Fitting an antibody to a bacterial N-acetyltransferase

Let us begin with a tyrosine. It sits on a loop of our target, a bacterial N-acetyltransferase, and the heavy chain of our starting antibody gathers around it. Every structure and binding outcome here is a computational estimate, and none has been measured.

The target: MEIKRGDYWLTDQKEKMDLSVIHSLLTSVYWAEGRSFETVKLSVENSYCLALFHKTQQIGFARVITDYCTLAYLCDVFILPQFQGQGLGKWLIQNVLNSDRLKAVQKFMLATGDAHGLYAQFGFGRLKHPEIYMELKK

The starting antibody Fv: VH: EVQLQQSGAELVRAGSSVKMSCKASGYELTGRPINWVKQRPGQGLEWIGYIHPYDGSAKYNEKFKGKTTLTVDKSSSTAYMQLRSLTSEDSAVYFCARFPELGIGPNDDYWGQGTTLTVSS VL: DISMTQGTSSLSARLGDRVTISCRASQDIFPFLNWYQQKPDGTVSLLIYYAPVLQSGVPSRFSGSGSGTDYSLTISTLEQEDIATYFCQQLRRSPYTFGGGTKLEIK

Backbone model:
């Protein structure tokens, strides 16, 4: 998939993604700090990903952990701040949710610290039953 | 808008402990780390660490491990920093702050007004 | 640890001057460079983040530039309220280190 809007374009073709840029930018945030290049590479290989470019520069990214047919977990979403405020975030998320690869998925989940208003525009809401979810930290 | 309101100035004796607070107003203290920064009189800024308000996980500058403990009370939207075994080197202004973070939404980052700690001998 | 060096600890300029404050990192931190202003009363606020991005509400006379290890904060036309100390900070990797600060004064 490749979709254009002026000098901006989206691709899900992993060979066009800049793993070094993805690694460098992700490891600046607390949830991904210390993540190795090999972990980033494997996570990209084993997930559905969408990359955002301006001309030849990768400026944004989104990753979906999924089996393509039941559940999708949206994570590792960013756009470089100098490119924000132009509707590119909404465009990125819209194209993740509307991807033909994910059309069979029945449930999308995510965690966000500060973007609830943005994701609510796409129909994300709070968990109806948060009490049934459990986690194990190793 | 989000504001970080810090507790008032403290005068404490050397060897004791102090606990200062940083309360978020306008929003619940969730979603992004609260950072703490030290500034000695007439000097620069030094990062102490952060605490994530949702799960209480913390990361410390190695220089401040053993000196500081960061905690959070999610129900009151308040982060805390405790300093132990106080010396004159701990006399400083301490800030809490939210730093810019890579993401998809706007950055509304704030610094608290600072808490002045004076350690007397 | 990534060390941050500001080229001068103090700088004097006249009202209306173009002022540039430099900051150097010990390794590549692009784009994770912020600029903060500390007013004489001690108040700290964000001016510029992620190298060139102007924080909301900050006057357009402020701008940030740079990449790799070398960064600059520019005030195009110095005003009285710009008298402050300016700090750079890297967010590339913890510990999140600050430059030593540049105190800006009126000649």
């Amino acid at each position: 998939m490749e979709i254009k809007r002026g000098d901006y374009w989206l691709t899900d073709q992993k060979e066009k993604m800049d793993l070094s840029v993805i690694h460098s930018l992700l490891t600046s945030v607390y949830w991904a700090e210390g993540r190795s290049f090999e972990t980033v590479k494997l996570s990209v290989e084993n997930s559905y990903c969408l990359a955002l470019f301006h001309k030849t520069q990768q400026i944004g990214f989104a990753r979906v952990i999924t089996d393509y047919c039941t559940l999708a977990y949206l994570c590792d979403v960013f756009i470089l701040p100098q490119f924000q405020g132009q509707g590119l975030g909404k465009w990125l998320i819209q194209n993740v949710l509307n991807s033909d690869r994910l059309k069979a998925v029945q449930k999308f989940m995510l965690a966000t610290g500060d973007a609830h208003g943005l994701y609510a525009q796409f129909g994300f809401g709070r968990l109806k039953h948060p009490e049934i979810y459990m986690e194990l930290k190793k | 808008e989000v504001q970080l309101q810090q507790s008032g100035a403290e005068l404490v004796r050397a060897g004791s402990s102090v606990k200062m607070s940083c309360k978020a107003s306008g929003y619940e203290l969730t979603g992004r780390p609260i950072n703490w920064v030290k500034q000695r009189p007439g000097q620069g800024l030094e990062w102490i660490g952060y605490i994530h308000p949702y799960d209480g996980s913390a990361k410390y500058n190695e220089k401040f491990k053993g000196k500081t403990t960061l905690t959070v009370d999610k129900s009151s939207s308040t982060a805390y920093m405790q300093l132990r075994s106080l010396t004159s080197e701990d006399s400083a202004v301490y800030f809490c702050a939210r730093f810019p973070e890579l993401g998809i939404g706007p950055n509304d980052d704030y610094w608290g007004q600072g808490t002045t700690l004076t350690v007397s001998s | 640890d990534i060390s941050m060096t500001q080229g001068t600890s103090s700088l004097s300029a006249r009202l209306g001057d173009r002022v540039t404050i430099s900051c150097r990192a010990s390794q590549d931190i692009f784009p994770f460079l912020n600029w903060y202003q500390q007013k004489p009363d001690g108040t700290v606020s964000l001016l510029i983040y992620y190298a060139p991005v102007l924080q909301s509400g900050v006057p357009s006379r402020f701008s940030g530039s740079g990449s790799g290890t070398d960064y600059s904060l520019t005030i195009s036309t110095l005003e009285q309220e710009d008298i402050a100390t300016y700090f750079c900070q890297q967010l590339r990797r913890s510990p999140y280190t600050f430059g030593g600060g540049t105190k800006l004064e009126i000649k």

Numbering runs sequentially along each chain. Antibody residues are marked heavy or light, and the rest are the target's.

Our tyrosine is Y30, met by heavy P33, Y50 and H52. The third heavy loop, CDR-H3, reaches a hydrophobic patch that includes L25, F78 and I93, while the light chain covers S24 to S28, P81 and Q82. We compare each design with the current lead, initially the starting antibody.

Design 1. We change heavy H to F at position 52 and heavy G to V at position 103. Predicted affinity decreases. Phenylalanine still rests against Y30 but cannot make histidine's hydrogen bond. Valine, in CDR-H3, keeps the backbone hydrogen bond to Q84 and loses the one to I79. Either loss could matter, despite new contacts nearby, and we keep neither change.

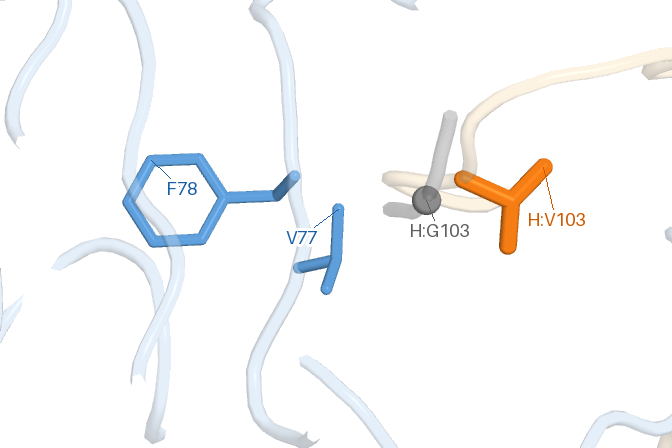
Heavy G to V at position 103 near V77 and F78, with the old side chain gray, the new one orange and target residues blue. Throughout, dashed lines are the polar contacts of just the one model drawn; the text counts only contacts that most of the models share.

Design 2. Heavy L to F at position 102, with light F to E at position 30, is expected to reduce affinity sharply. The leucine lies against L25 and F78, whereas light F30 has no stable contact. The altered antibody cannot be placed reliably on the target, so crowding by the larger ring is only a guess. The lead stands.

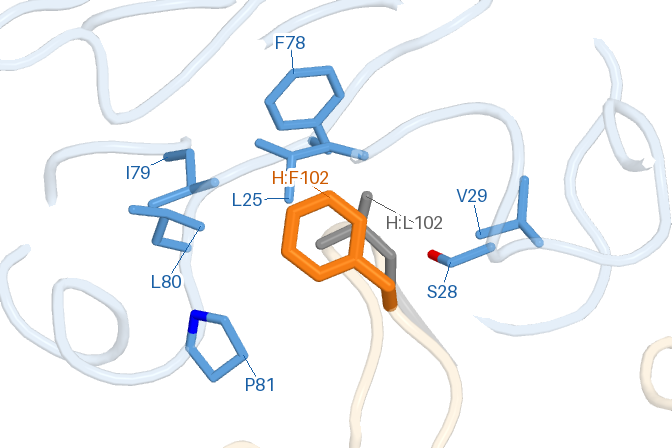
Heavy L to F at position 102, with target L25, V29 and F78 among the neighbors.

Design 3. In CDR-L1 we change light P to T at position 31 and light F to W at position 32. The pair is predicted to be damaging. Threonine gives up proline's contact with L25. Tryptophan gains a hydrogen bond to S28 but leaves S24. The new bond may not repay the lost packing on this helix, and we set both changes aside.

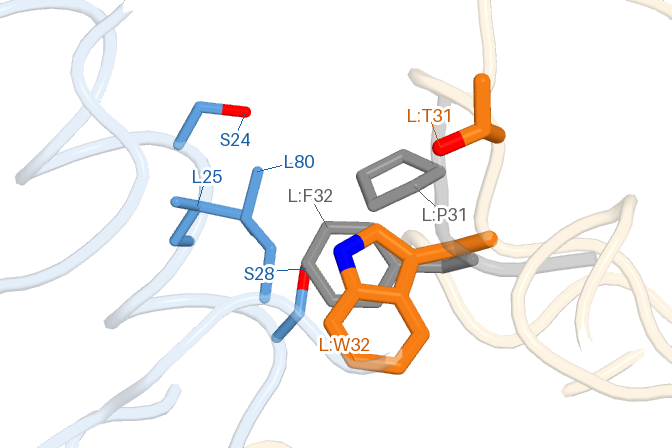
Light P to T at position 31 and F to W at position 32, beside target S24, L25 and S28.

Design 4. Next come heavy L to N at position 102 and light S to D at position 94. Predicted affinity falls steeply, and no dependable binding arrangement emerges. Asparagine is a polar substitute for a leucine facing L25 and F78. Aspartate puts a negative charge where serine hydrogen-bonds to the acidic E33. Both are plausible causes, and both are dropped.

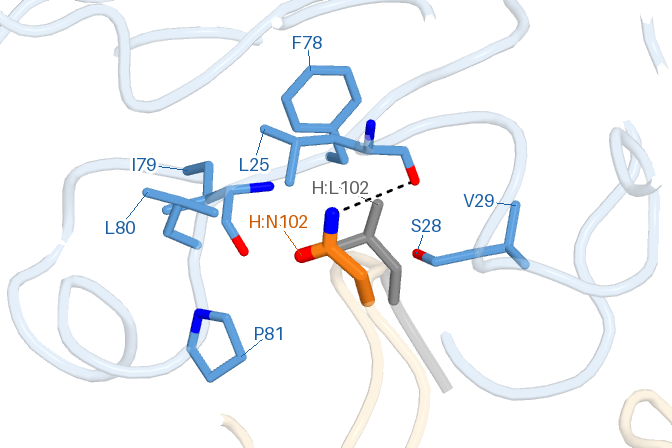
Heavy L to N at position 102, near target L25, V29 and F78.

Design 5. We try heavy L to S at position 102 and light S to G at position 94. This is predicted to be severely damaging. Serine offers little to cover L25 and F78, and glycine lacks the hydroxyl that could bond to E33. With the complex too uncertain to inspect, these remain inferences. We stay with the starting antibody.

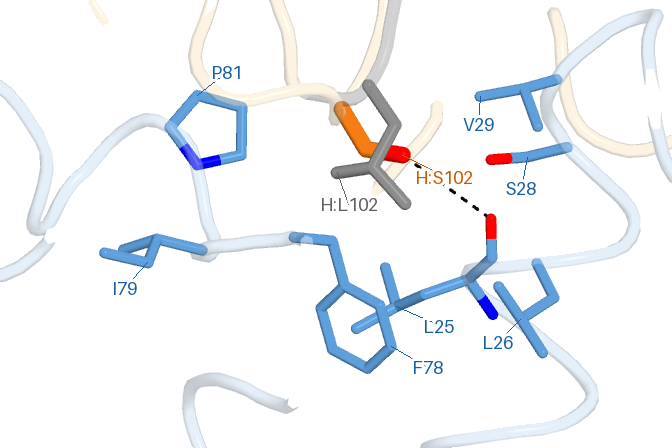
Heavy L to S at position 102, with target L25, L26 and F78 in view.

Design 6. Heavy G to E at position 105, together with light S to T at position 94, is expected to enhance affinity. Where glycine only grazes Q84, glutamate lies against L118, presumably through its carbon stem. Threonine preserves the hydrogen bond to E33. Heavy P106 also settles on Q84, though heavy P33 leaves Y30 and some other packing fades. We cannot divide the credit, and both changes enter the current lead.

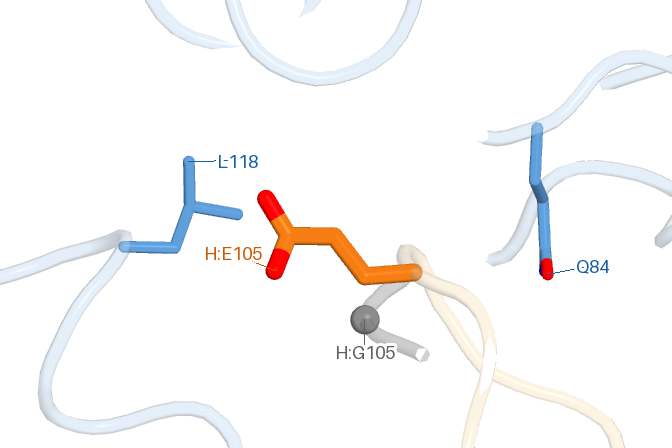
Heavy G to E at position 105, with target Q84 and L118.

Design 7. Within CDR-H3 we change heavy L to I at position 102 and heavy I to F at position 104. Predicted affinity decreases greatly. The new isoleucine keeps L25 and F78, trading V29 for P81. Phenylalanine retains much of its pocket, including V77, G89 and L118, and adds F78 and Y119 while losing I93. Contacts remain plentiful, so the trouble may be shape. We discard the pair.

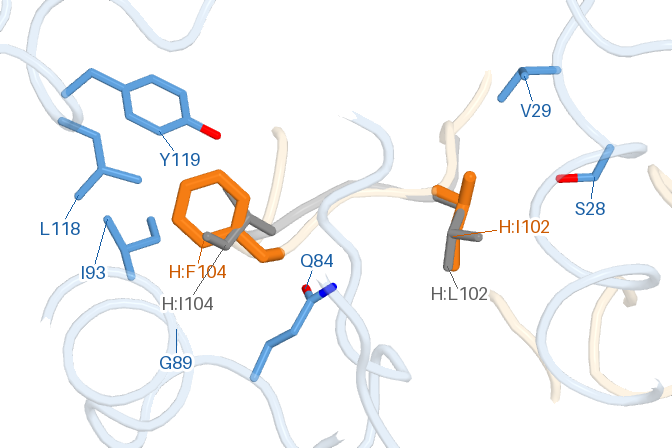
Heavy L to I at position 102 and I to F at position 104, near target V29, G89, I93, L118 and Y119.

Design 8. Light Y to R at position 49 and light V to A at position 53 are predicted to be tolerated, with little net effect. Tyrosine, a framework residue, rests on P81, whereas arginine merely brushes P81 and Q84. Alanine keeps valine's contact with P81 but lets go of Q82. This edge of the site seems forgiving, but the current lead stays.

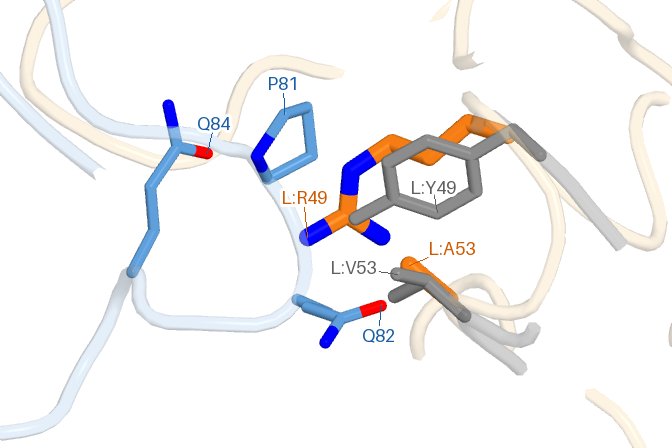
Light Y to R at position 49 and V to A at position 53, by target P81, Q82 and Q84.

Design 9. Now take heavy G to W at position 103 and light F to H at position 30. We expect a large reduction in affinity. Light F30 scarcely reaches S24, while the glycine's backbone bonds to I79 and Q84. A side chain may be hard to accommodate at that close approach, although the new complex is too poorly defined to show it. Neither change is kept.

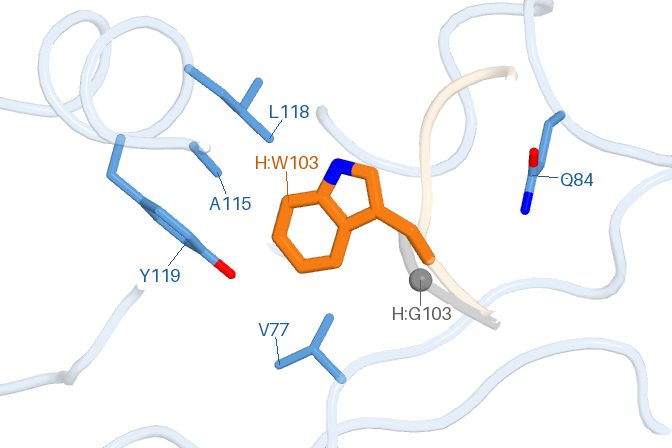
Heavy G to W at position 103, among target V77, Q84, L118 and Y119.

Design 10. We change light P to N at position 52 and light Y to L at position 96. Predicted affinity increases. Proline only skims Q82, whereas asparagine's amide can hydrogen-bond to it. Leucine replaces a glancing contact with S28 by hydrophobic packing on V29. Around Y30, heavy N35 gains a hydrogen bond and heavy P33 and E101 pack in, while heavy H52 withdraws. Any of this may contribute, and both changes join the current lead.

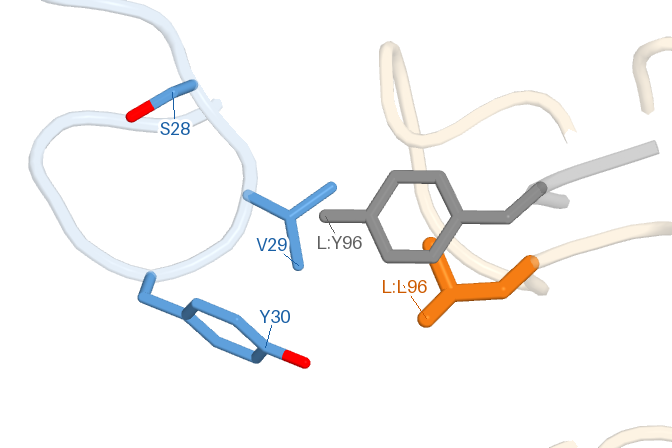
Light Y to L at position 96, beside target S28, V29 and Y30.

Design 11. With heavy S to E at position 57 and heavy P to V at position 100, predicted affinity is about the same. Serine has no lasting contact, and glutamate forms a salt bridge with K137. Valine loses proline's faint touch on Y30. The bridge may be worth little in water, or the changes may cancel. We carry neither forward.

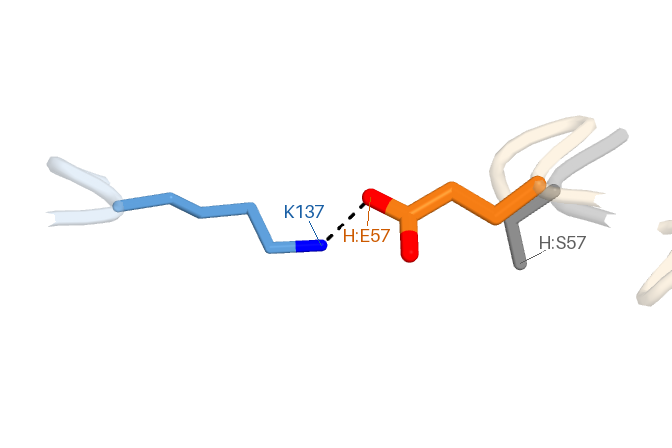
Heavy S to E at position 57, with target K137.

Design 12. Heavy Y to M at position 50, paired with heavy P to L at position 106, is expected to reduce affinity. Methionine still meets Y30 and adds V29. Leucine keeps Q84 and gains a backbone hydrogen bond there, but loses G85, and heavy I104 slips off I79. Perhaps the rigid rings hold these loops better than flexible chains do. The current lead remains.

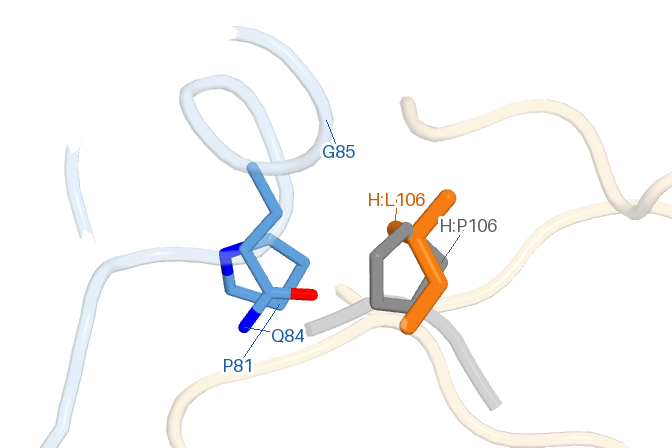
Heavy P to L at position 106, near target P81, Q84 and G85.

Design 13. We combine heavy K to Y at position 59 with heavy G to V at position 103. The result is predicted to be highly damaging. Uncharged tyrosine forfeits lysine's salt bridge with E33, and light R92 loses its bond to the T27 backbone. This time valine keeps the backbone bonds to both I79 and Q84, so any cost at position 103 need not come from breaking them. We leave both changes behind.

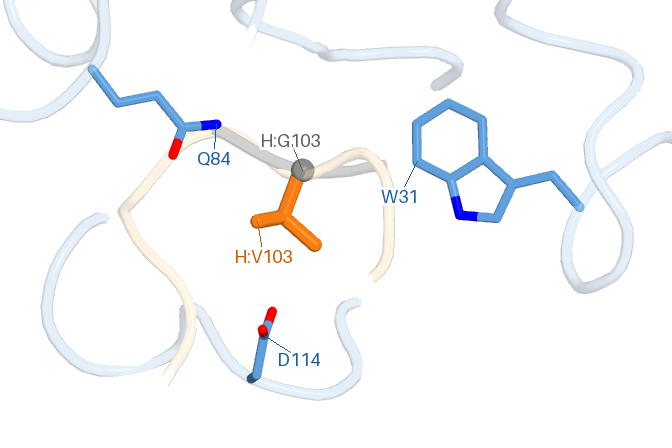
Heavy G to V at position 103, with target W31, Q84 and D114.

Design 14. Here we change heavy Y to I at position 50 and heavy N to Y at position 107. Predicted affinity goes down. Isoleucine still packs against Y30, and the new tyrosine loses only asparagine's marginal contact with D114. The contacts explain little, though, as with methionine, an aliphatic chain may be a poorer partner for Y30 than a ring. The lead is unchanged.

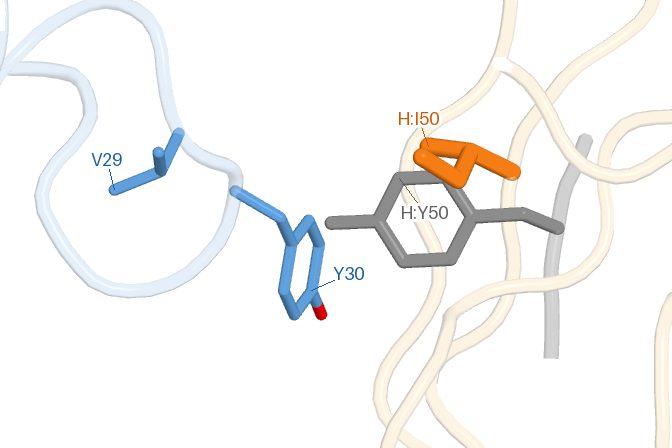
Heavy Y to I at position 50, next to target V29 and Y30.

Design 15. Heavy L to I at position 102, with light R to L at position 92, is expected to reduce affinity substantially. Isoleucine holds L25 and F78 but exchanges W31 for P81. Arginine hydrogen-bonds to T27 and to the backbone of S24 and T27, which leucine's side chain cannot do. Heavy N35 also loses its bond to Y30. Both shape and lost bonds may count, and we keep the current lead.

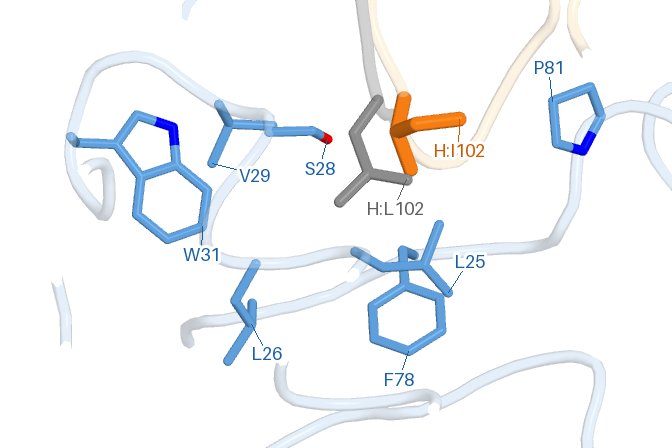
Heavy L to I at position 102, near target L25, W31, F78 and P81.

Design 16. We change heavy F to R at position 99 and light R to E at position 93. Predicted affinity drops markedly. Both original residues touch the target only lightly, yet around them heavy P33 and N35 lose Y30 and heavy R32 loses its packing on D114. Arginine, now brushing S28, may disturb the support for this region, and glutamate may be repelled by E33. Neither is adopted.

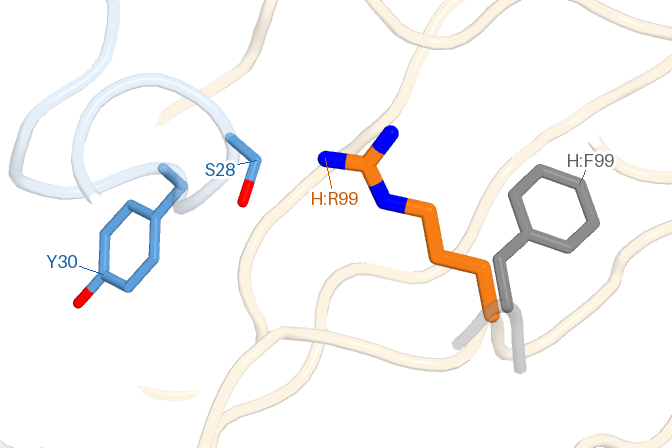
Heavy F to R at position 99, with target S28 and Y30.

The best overall is design 10, expected to bind more tightly than the start, with a moderately confident modelled interface. It carries heavy G to E at position 105, light P to N at position 52, light S to T at position 94 and light Y to L at position 96. The contact of heavy E105 with L118 does not persist clearly in this model.

Its sequence: VH: EVQLQQSGAELVRAGSSVKMSCKASGYELTGRPINWVKQRPGQGLEWIGYIHPYDGSAKYNEKFKGKTTLTVDKSSSTAYMQLRSLTSEDSAVYFCARFPELGIEPNDDYWGQGTTLTVSS VL: DISMTQGTSSLSARLGDRVTISCRASQDIFPFLNWYQQKPDGTVSLLIYYANVLQSGVPSRFSGSGSGTDYSLTISTLEQEDIATYFCQQLRRTPLTFGGGTKLEIK

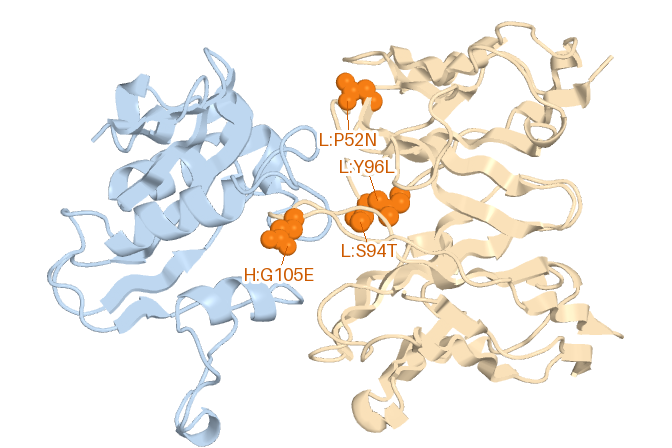
The final complex, with the target pale blue, the antibody pale orange and the side chains that differ from the start as orange spheres.

So what does this target want? Changes always come in pairs, so each preference is an inference. At the center, the predictions favor leucine at heavy 102 against L25, W31 and F78, glycine at heavy 103 bonding to I79 and Q84, and isoleucine at heavy 104 among V77, I93 and L118. Around Y30, they favor an aromatic residue at heavy 50 and a hydrogen-bonding asparagine at heavy 35, with leucine at light 96 on neighboring V29.

Polar partners complete the favored interface: lysine at heavy 59 and a small hydroxyl side chain at light 94 for E33, arginine at light 92 for S24 and T27, and asparagine at light 52 for Q82. The salt bridge from heavy R32 to D114 remains, though its value is untested.

The predictions argue against reshaping heavy 102 to 104, even from leucine to isoleucine, against thinning the packing of light P31 and F32, and against adding acids near E33. They favor keeping that core intact and improving the fit of loosely engaged residues around it, while watching that the contacts with Y30 survive.